Side-chain edits at the interface between a nanobody and NlpE

A surface that mixes charged, polar and nonpolar groups asks a binder to cover the nonpolar ones while repaying the others for the water they lose. Such a site spans several strands and loops of the target, the putative copper-resistance lipoprotein NlpE from Ornithobacterium rhinotracheale. All structures and binding changes described here are computed predictions, and none is a measurement.

Target sequence: MKKIILSMAVASLALSACQKKDQKVDETQVTESVATPAVKDYAGEYEGVEPCADCEGMKITLTLNPDNTFVQETEYLGKEINNEFTDKGTYTWNSDGTIVTLTPENAPDQISHFKVEEGKLIQLNADQKVIEGDLADKYILNKK

Starting nanobody, numbered sequentially rather than by an antibody scheme: EVQLVESGGGLVQAGGSLRLSCVASGIKIGYFGMAWYRQPPGNERDWVATIQRFYRSYADSVKGRFTVSRDNAKNTLYLQMNSLEPEDTATYYCWDEANQIWGQGTLVTVSS

A model of the two together, with the target as the first chain:
Amino acid sequence: MKKIILSMAVASLALSACQKKDQKVDETQVTESVATPAVKDYAGEYEGVEPCADCEGMKITLTLNPDNTFVQETEYLGKEINNEFTDKGTYTWNSDGTIVTLTPENAPDQISHFKVEEGKLIQLNADQKVIEGDLADKYILNKK
Amino acid sequence: EVQLVESGGGLVQAGGSLRLSCVASGIKIGYFGMAWYRQPPGNERDWVATIQRFYRSYADSVKGRFTVSRDNAKNTLYLQMNSLEPEDTATYYCWDEANQIWGQGTLVTVSS
Repeated sequence: MKKIILSMAVASLALSACQKKDQKVDETQVTESVATPAVKDYAGEYEGVEPCADCEGMKITLTLNPDNTFVQETEYLGKEINNEFTDKGTYTWNSDGTIVTLTPENAPDQISHFKVEEGKLIQLNADQKVIEGDLADKYILNKK
Repeated sequence: EVQLVESGGGLVQAGGSLRLSCVASGIKIGYFGMAWYRQPPGNERDWVATIQRFYRSYADSVKGRFTVSRDNAKNTLYLQMNSLEPEDTATYYCWDEANQIWGQGTLVTVSS
């Protein structure tokens, strides 16, 4: 029981039942735990403005959906033409439910990481560590 | 500790080419924006080029001659400089937007 990572509600293991005919006899039959978000009210829309060397800032609007999909809109402020971009894709949780990793469907090699806290997302670097320095607070997206 | 180290500068005749490298250590590059700046002798540091997720951008004075790129597996940012002019003489610095850090610089001298 304690090793079951909670997506939820502790299911006692009253099994699924004999209602299924045969199963899949998948080699990995043991249902393993699903990571449970540490912040329950994580889903929704988040917004912030990140630093930009060649523009006035990057306005990020990031939506996390409960079905593990995301939409990210990026607007490069101060540029007049071709300054808005949209990503879509899926995200996954780390084992303790505190970090999401976003994989864009059209650029799956450009993953990103966010630490999920109450009412905000903290964008992490590629090593999944907090971005440090005088502008560290510019990498926080606040829930709308 | 986090460091950016530029290399590849030197003396070159006008019309020539150089390729600058910026090797990052203590951080991994790839997702966030990075940039090249240059500081001509006796002047302020000027923006040269930026590489972002969705695009690359260049100062008007270098468009068509300079190309920014990066190799995330080697943790390295590059600046390919072609058709160099004496006005390109400067110390070149790389910049990491996410960590707000500068490299130490590499000197490029373009002789006429």

Each design is made from and compared with the best so far, called the parent. The first carries R53L in CDR2, where arginine forms a salt bridge with target D87 and a hydrogen bond with target Q110. It scores far below the parent. The leucine variant cannot be placed reliably on the target, but losing both polar interactions is a plausible cause.

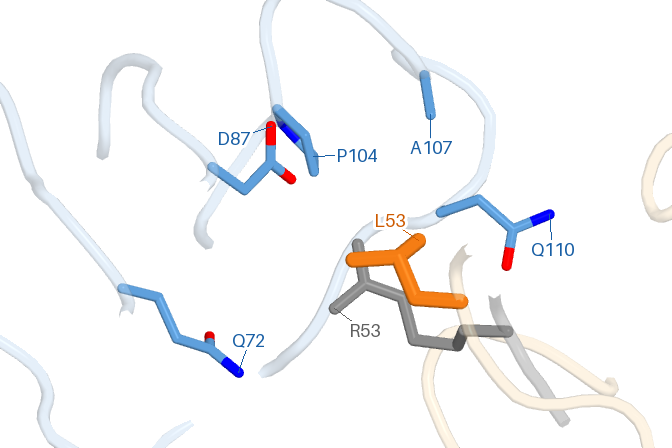
R53L near target D87 and Q110, with the old side chain in gray, the new one in orange and target residues in blue. The close-ups each come from a single predicted structure, whose polar contacts are dashed; the text goes by what most predictions agree on, which may be fewer bonds.

Q100W replaces a CDR3 glutamine that rests against target L135. Predicted affinity is essentially unchanged, and the parent stays. Tryptophan meets the same leucine, so its larger surface seems to add little.

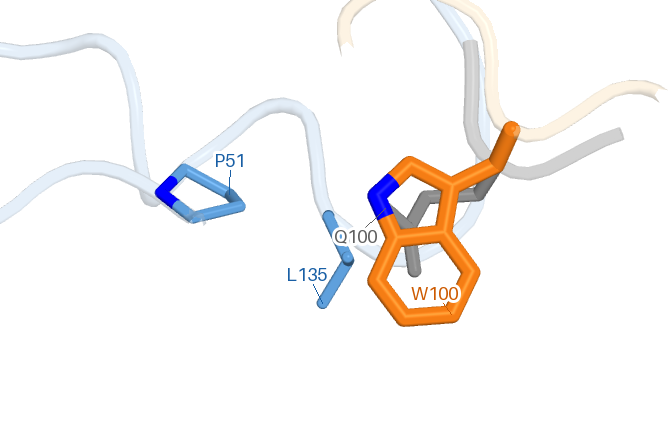
Q100W beside target P51 and L135.

The next design combines Y31W in CDR1 with R53E. The tyrosine lies against target Q110, I111 and S112, while the arginine pairs with target D87. Together the edits are expected to reduce affinity greatly, and no dependable binding geometry emerges. Glutamate may be repelled by D87, which fits the earlier loss of arginine, although the tryptophan could also contribute.

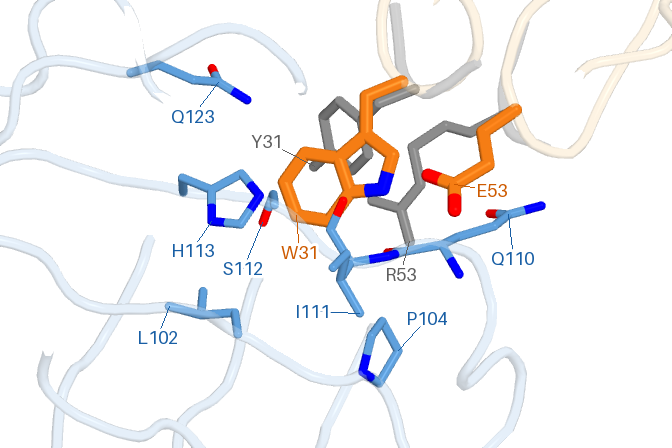
Y31W and R53E overlaid on the parent's pose, near target Q110, I111, S112 and Q123.

E97L changes a CDR3 glutamate that touches target C52 and A53, hydrogen bonds to the A53 backbone and sits close to the acidic target D54. This design scores far above the parent and takes its place. Leucine fits against target P51, C52 and A53. It probably relieves repulsion between like charges and gives this largely nonpolar stretch of loop a matching partner.

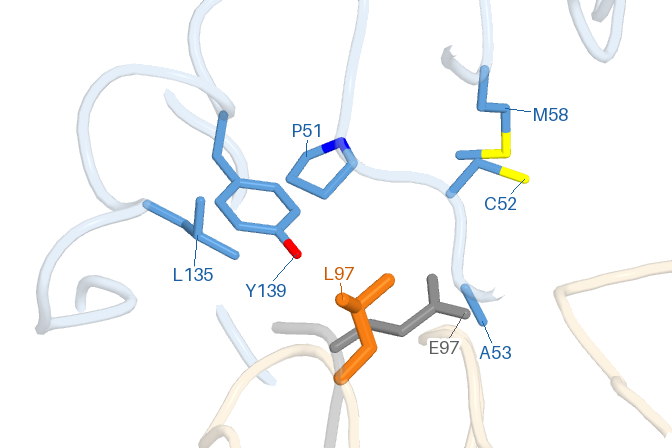
E97L among target P51, C52, A53 and Y139.

Y55H in CDR2 and A98L in CDR3 are made together. The tyrosine contacts target Y76, K79 and F85 and hydrogen bonds to target D54, whereas the alanine only grazes target I131, E132 and Y139. The pair is expected to enhance affinity, and both edits are carried forward. Histidine hydrogen bonds to target Y76 and D87, and leucine settles against target I131 and Y139. The gain could come from the polar bonds, the fuller packing or both.

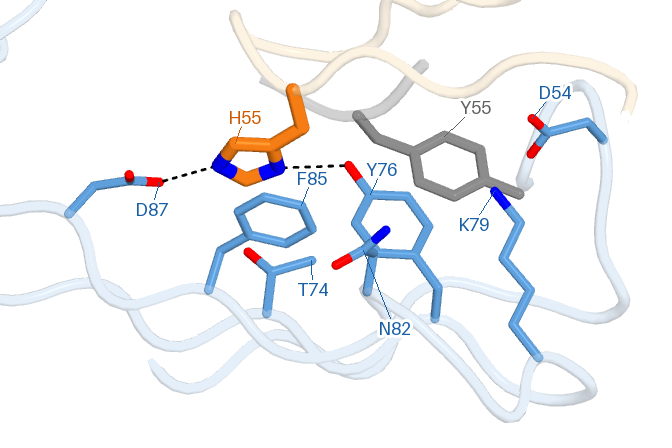
Y55H with target D54, Y76, F85 and D87.

F54W enlarges a CDR2 ring that lies against target D87, P104, A107 and Q110. The design scores about level with the parent and is not kept. Tryptophan also reaches target F70 and Q72 and bonds to the Q110 backbone, but these additions bring no clear predicted benefit.

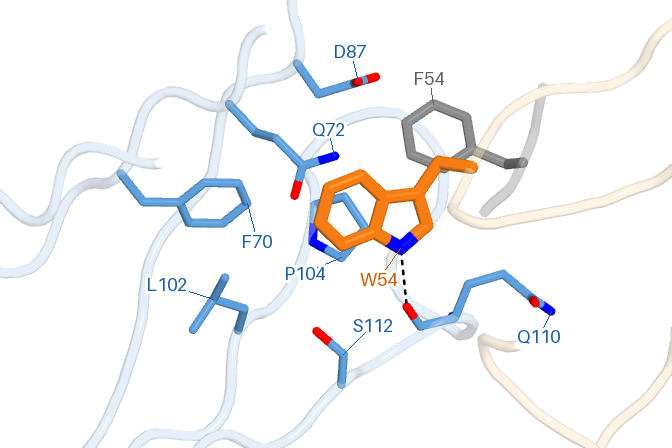
F54W near target F70, Q72, P104 and Q110.

Another design pairs F32M with H55V. The CDR1 phenylalanine touches target Q123, N125, I131 and Y139, and the histidine bonds to target Y76 and D87. The result falls far below the parent. Methionine retains only I131, while valine touches target Y76 and F85 without hydrogen bonding. Either loss could account for the drop.

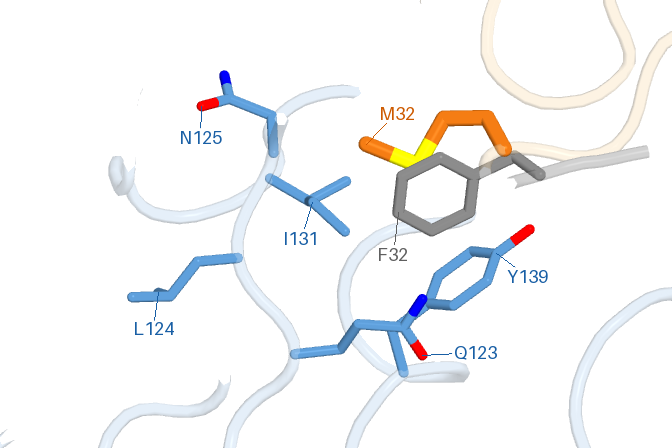
F32M beside target Q123, N125, I131 and Y139.

S57F replaces a CDR2 serine that hydrogen bonds to target D54 and K79. Affinity is expected to stay much the same, so serine remains. Phenylalanine lies against target Y76, K79 and F85, apparently trading polar bonds for packing of similar worth.

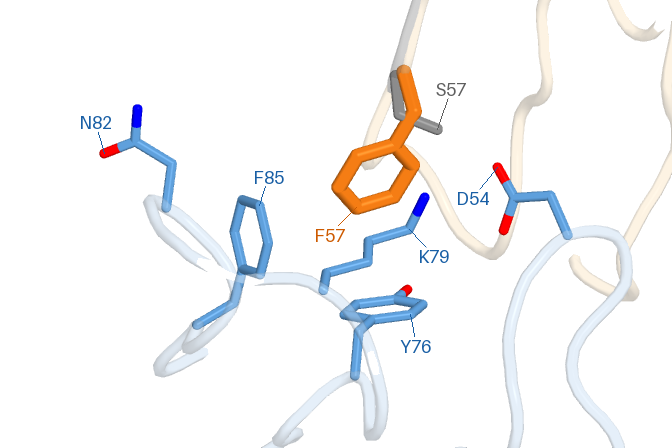
S57F with target D54, Y76, K79 and F85.

H55L, made alone, removes the histidine that links target Y76 and D87. It is expected to reduce affinity. Leucine contacts target Y76, K79 and F85 but cannot form side-chain hydrogen bonds, which suggests that histidine contributes more than bulk here.

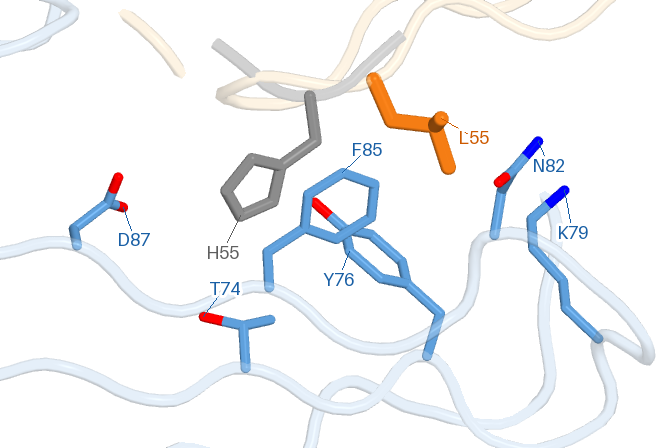
H55L near target Y76, K79, F85 and D87.

T50Q lengthens a CDR2 residue that both touches and hydrogen bonds to target D54. The design scores far below the parent. Glutamine still bonds to D54 and also reaches its backbone, but binder Q52 loses contact with target C52 and A53. The longer side chain may unsettle its neighbors at a cost that the added bond cannot repay.

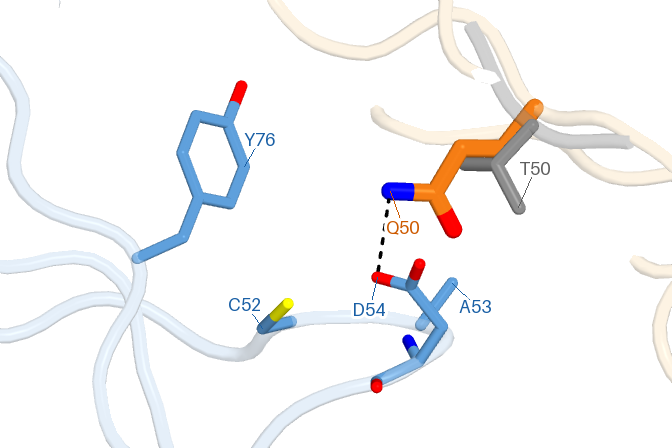
T50Q beside target C52, A53, D54 and Y76.

Y31T shrinks the CDR1 tyrosine, which in this parent rests on target Q110 and S112. The edit is expected to enhance affinity, and the design becomes the parent. Threonine keeps only the Q110 contact, so the contacts do not explain the improvement.

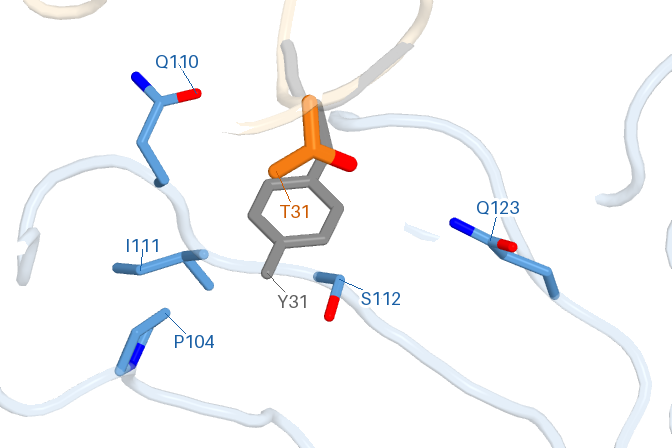
Y31T with target Q110, I111 and S112.

F32L and G33L alter adjacent CDR1 positions. The phenylalanine spans target Q123, N125, I131 and Y139, and the glycine scarcely reaches target A53. The combination is expected to reduce affinity sharply. Binder L32 keeps only I131, binder L33 meets target C52, and binder T50 loses its hold on target D54. Loss of the ring, crowding at the former glycine or both may be responsible.

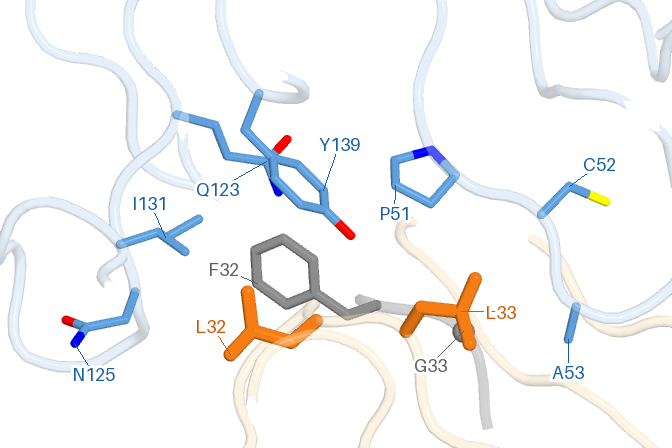
F32L and G33L near target C52, A53, I131 and Y139.

G30A is combined with H55Y, a return to the starting tyrosine. The CDR1 glycine only brushes target Q110 and A126, while the histidine bonds to target Y76 and D87. This design scores far below the parent. Alanine makes little contact, and tyrosine lies on target Y76 and F85 without the histidine's bonds. That agrees with H55L, though replacing a flexible glycine may carry its own cost.

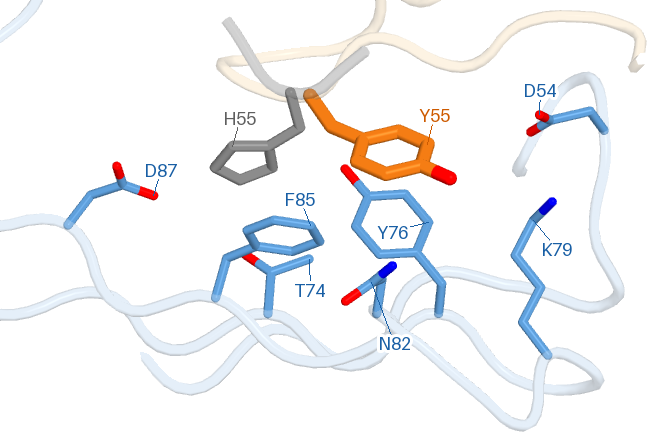
H55Y among target Y76, F85 and D87.

G30Q changes the same peripheral glycine, and the accompanying F54Y adds a hydroxyl to the ring that touches target D87, P104, N106, A107 and Q110. The pair scores below the parent. Glutamine reaches target A126, while tyrosine loses N106 and A107. Poorer packing on that loop is one possible reason, but the two edits cannot be separated.

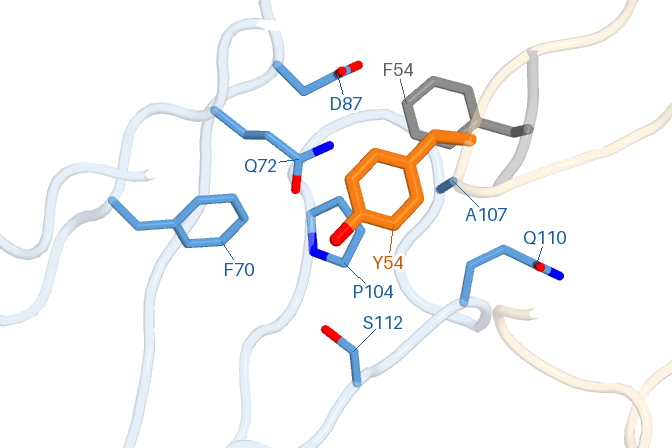
F54Y beside target D87, P104, A107 and Q110.

R56T replaces a CDR2 arginine that has no persistent contact with the target. The design scores on a par with the parent, which is retained. Threonine likewise finds no lasting partner, as expected for a position outside the interface.

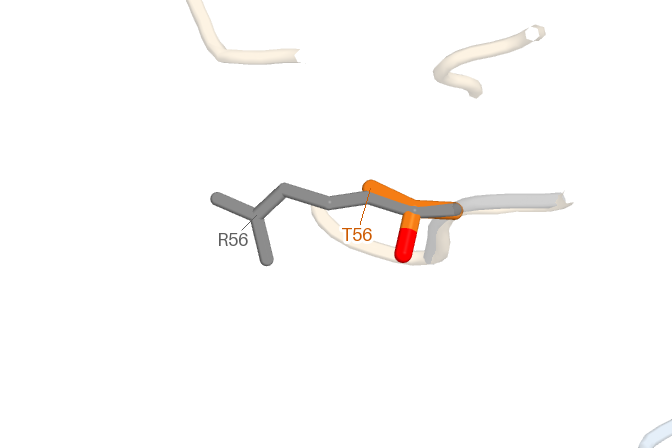
R56T, with no target residue near enough to be drawn.

The best design overall carries Y31T, Y55H, E97L and A98L. It scores far above the starting nanobody, and its interface is predicted with confidence.

Final sequence: EVQLVESGGGLVQAGGSLRLSCVASGIKIGTFGMAWYRQPPGNERDWVATIQRFHRSYADSVKGRFTVSRDNAKNTLYLQMNSLEPEDTATYYCWDLLNQIWGQGTLVTVSS

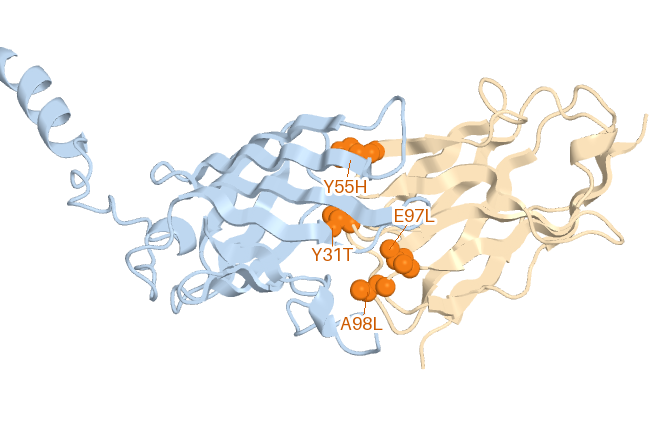
The final complex, with the target in pale blue, the binder in pale orange and the side chains changed from the start as orange spheres.

Against this target, the predictions favor nonpolar packing from CDR3 and a largely polar network from CDR2. The clearest preference in CDR3 is leucine over glutamate at binder position 97, facing target P51, C52 and A53. Binder L98 extends the packing to target I131 and Y139, although its own contribution is not isolated. In CDR2, the favored residues are a compact T50 bonded to target D54, a positive R53 paired with target D87, and H55 bonded to target Y76 and D87. In CDR1, threonine is preferred to tyrosine at position 31, and aromatic F32 appears worth keeping, on the evidence of paired edits only.

Binder positions 54, 56, 57 and 100 each tolerate the substitution tried alone there, without predicted gain. The predictions argue against removing the positive charge at 53, lengthening 50 to glutamine or giving up the hydrogen bonds at 55, and less certainly against replacing the glycines at 30 and 33.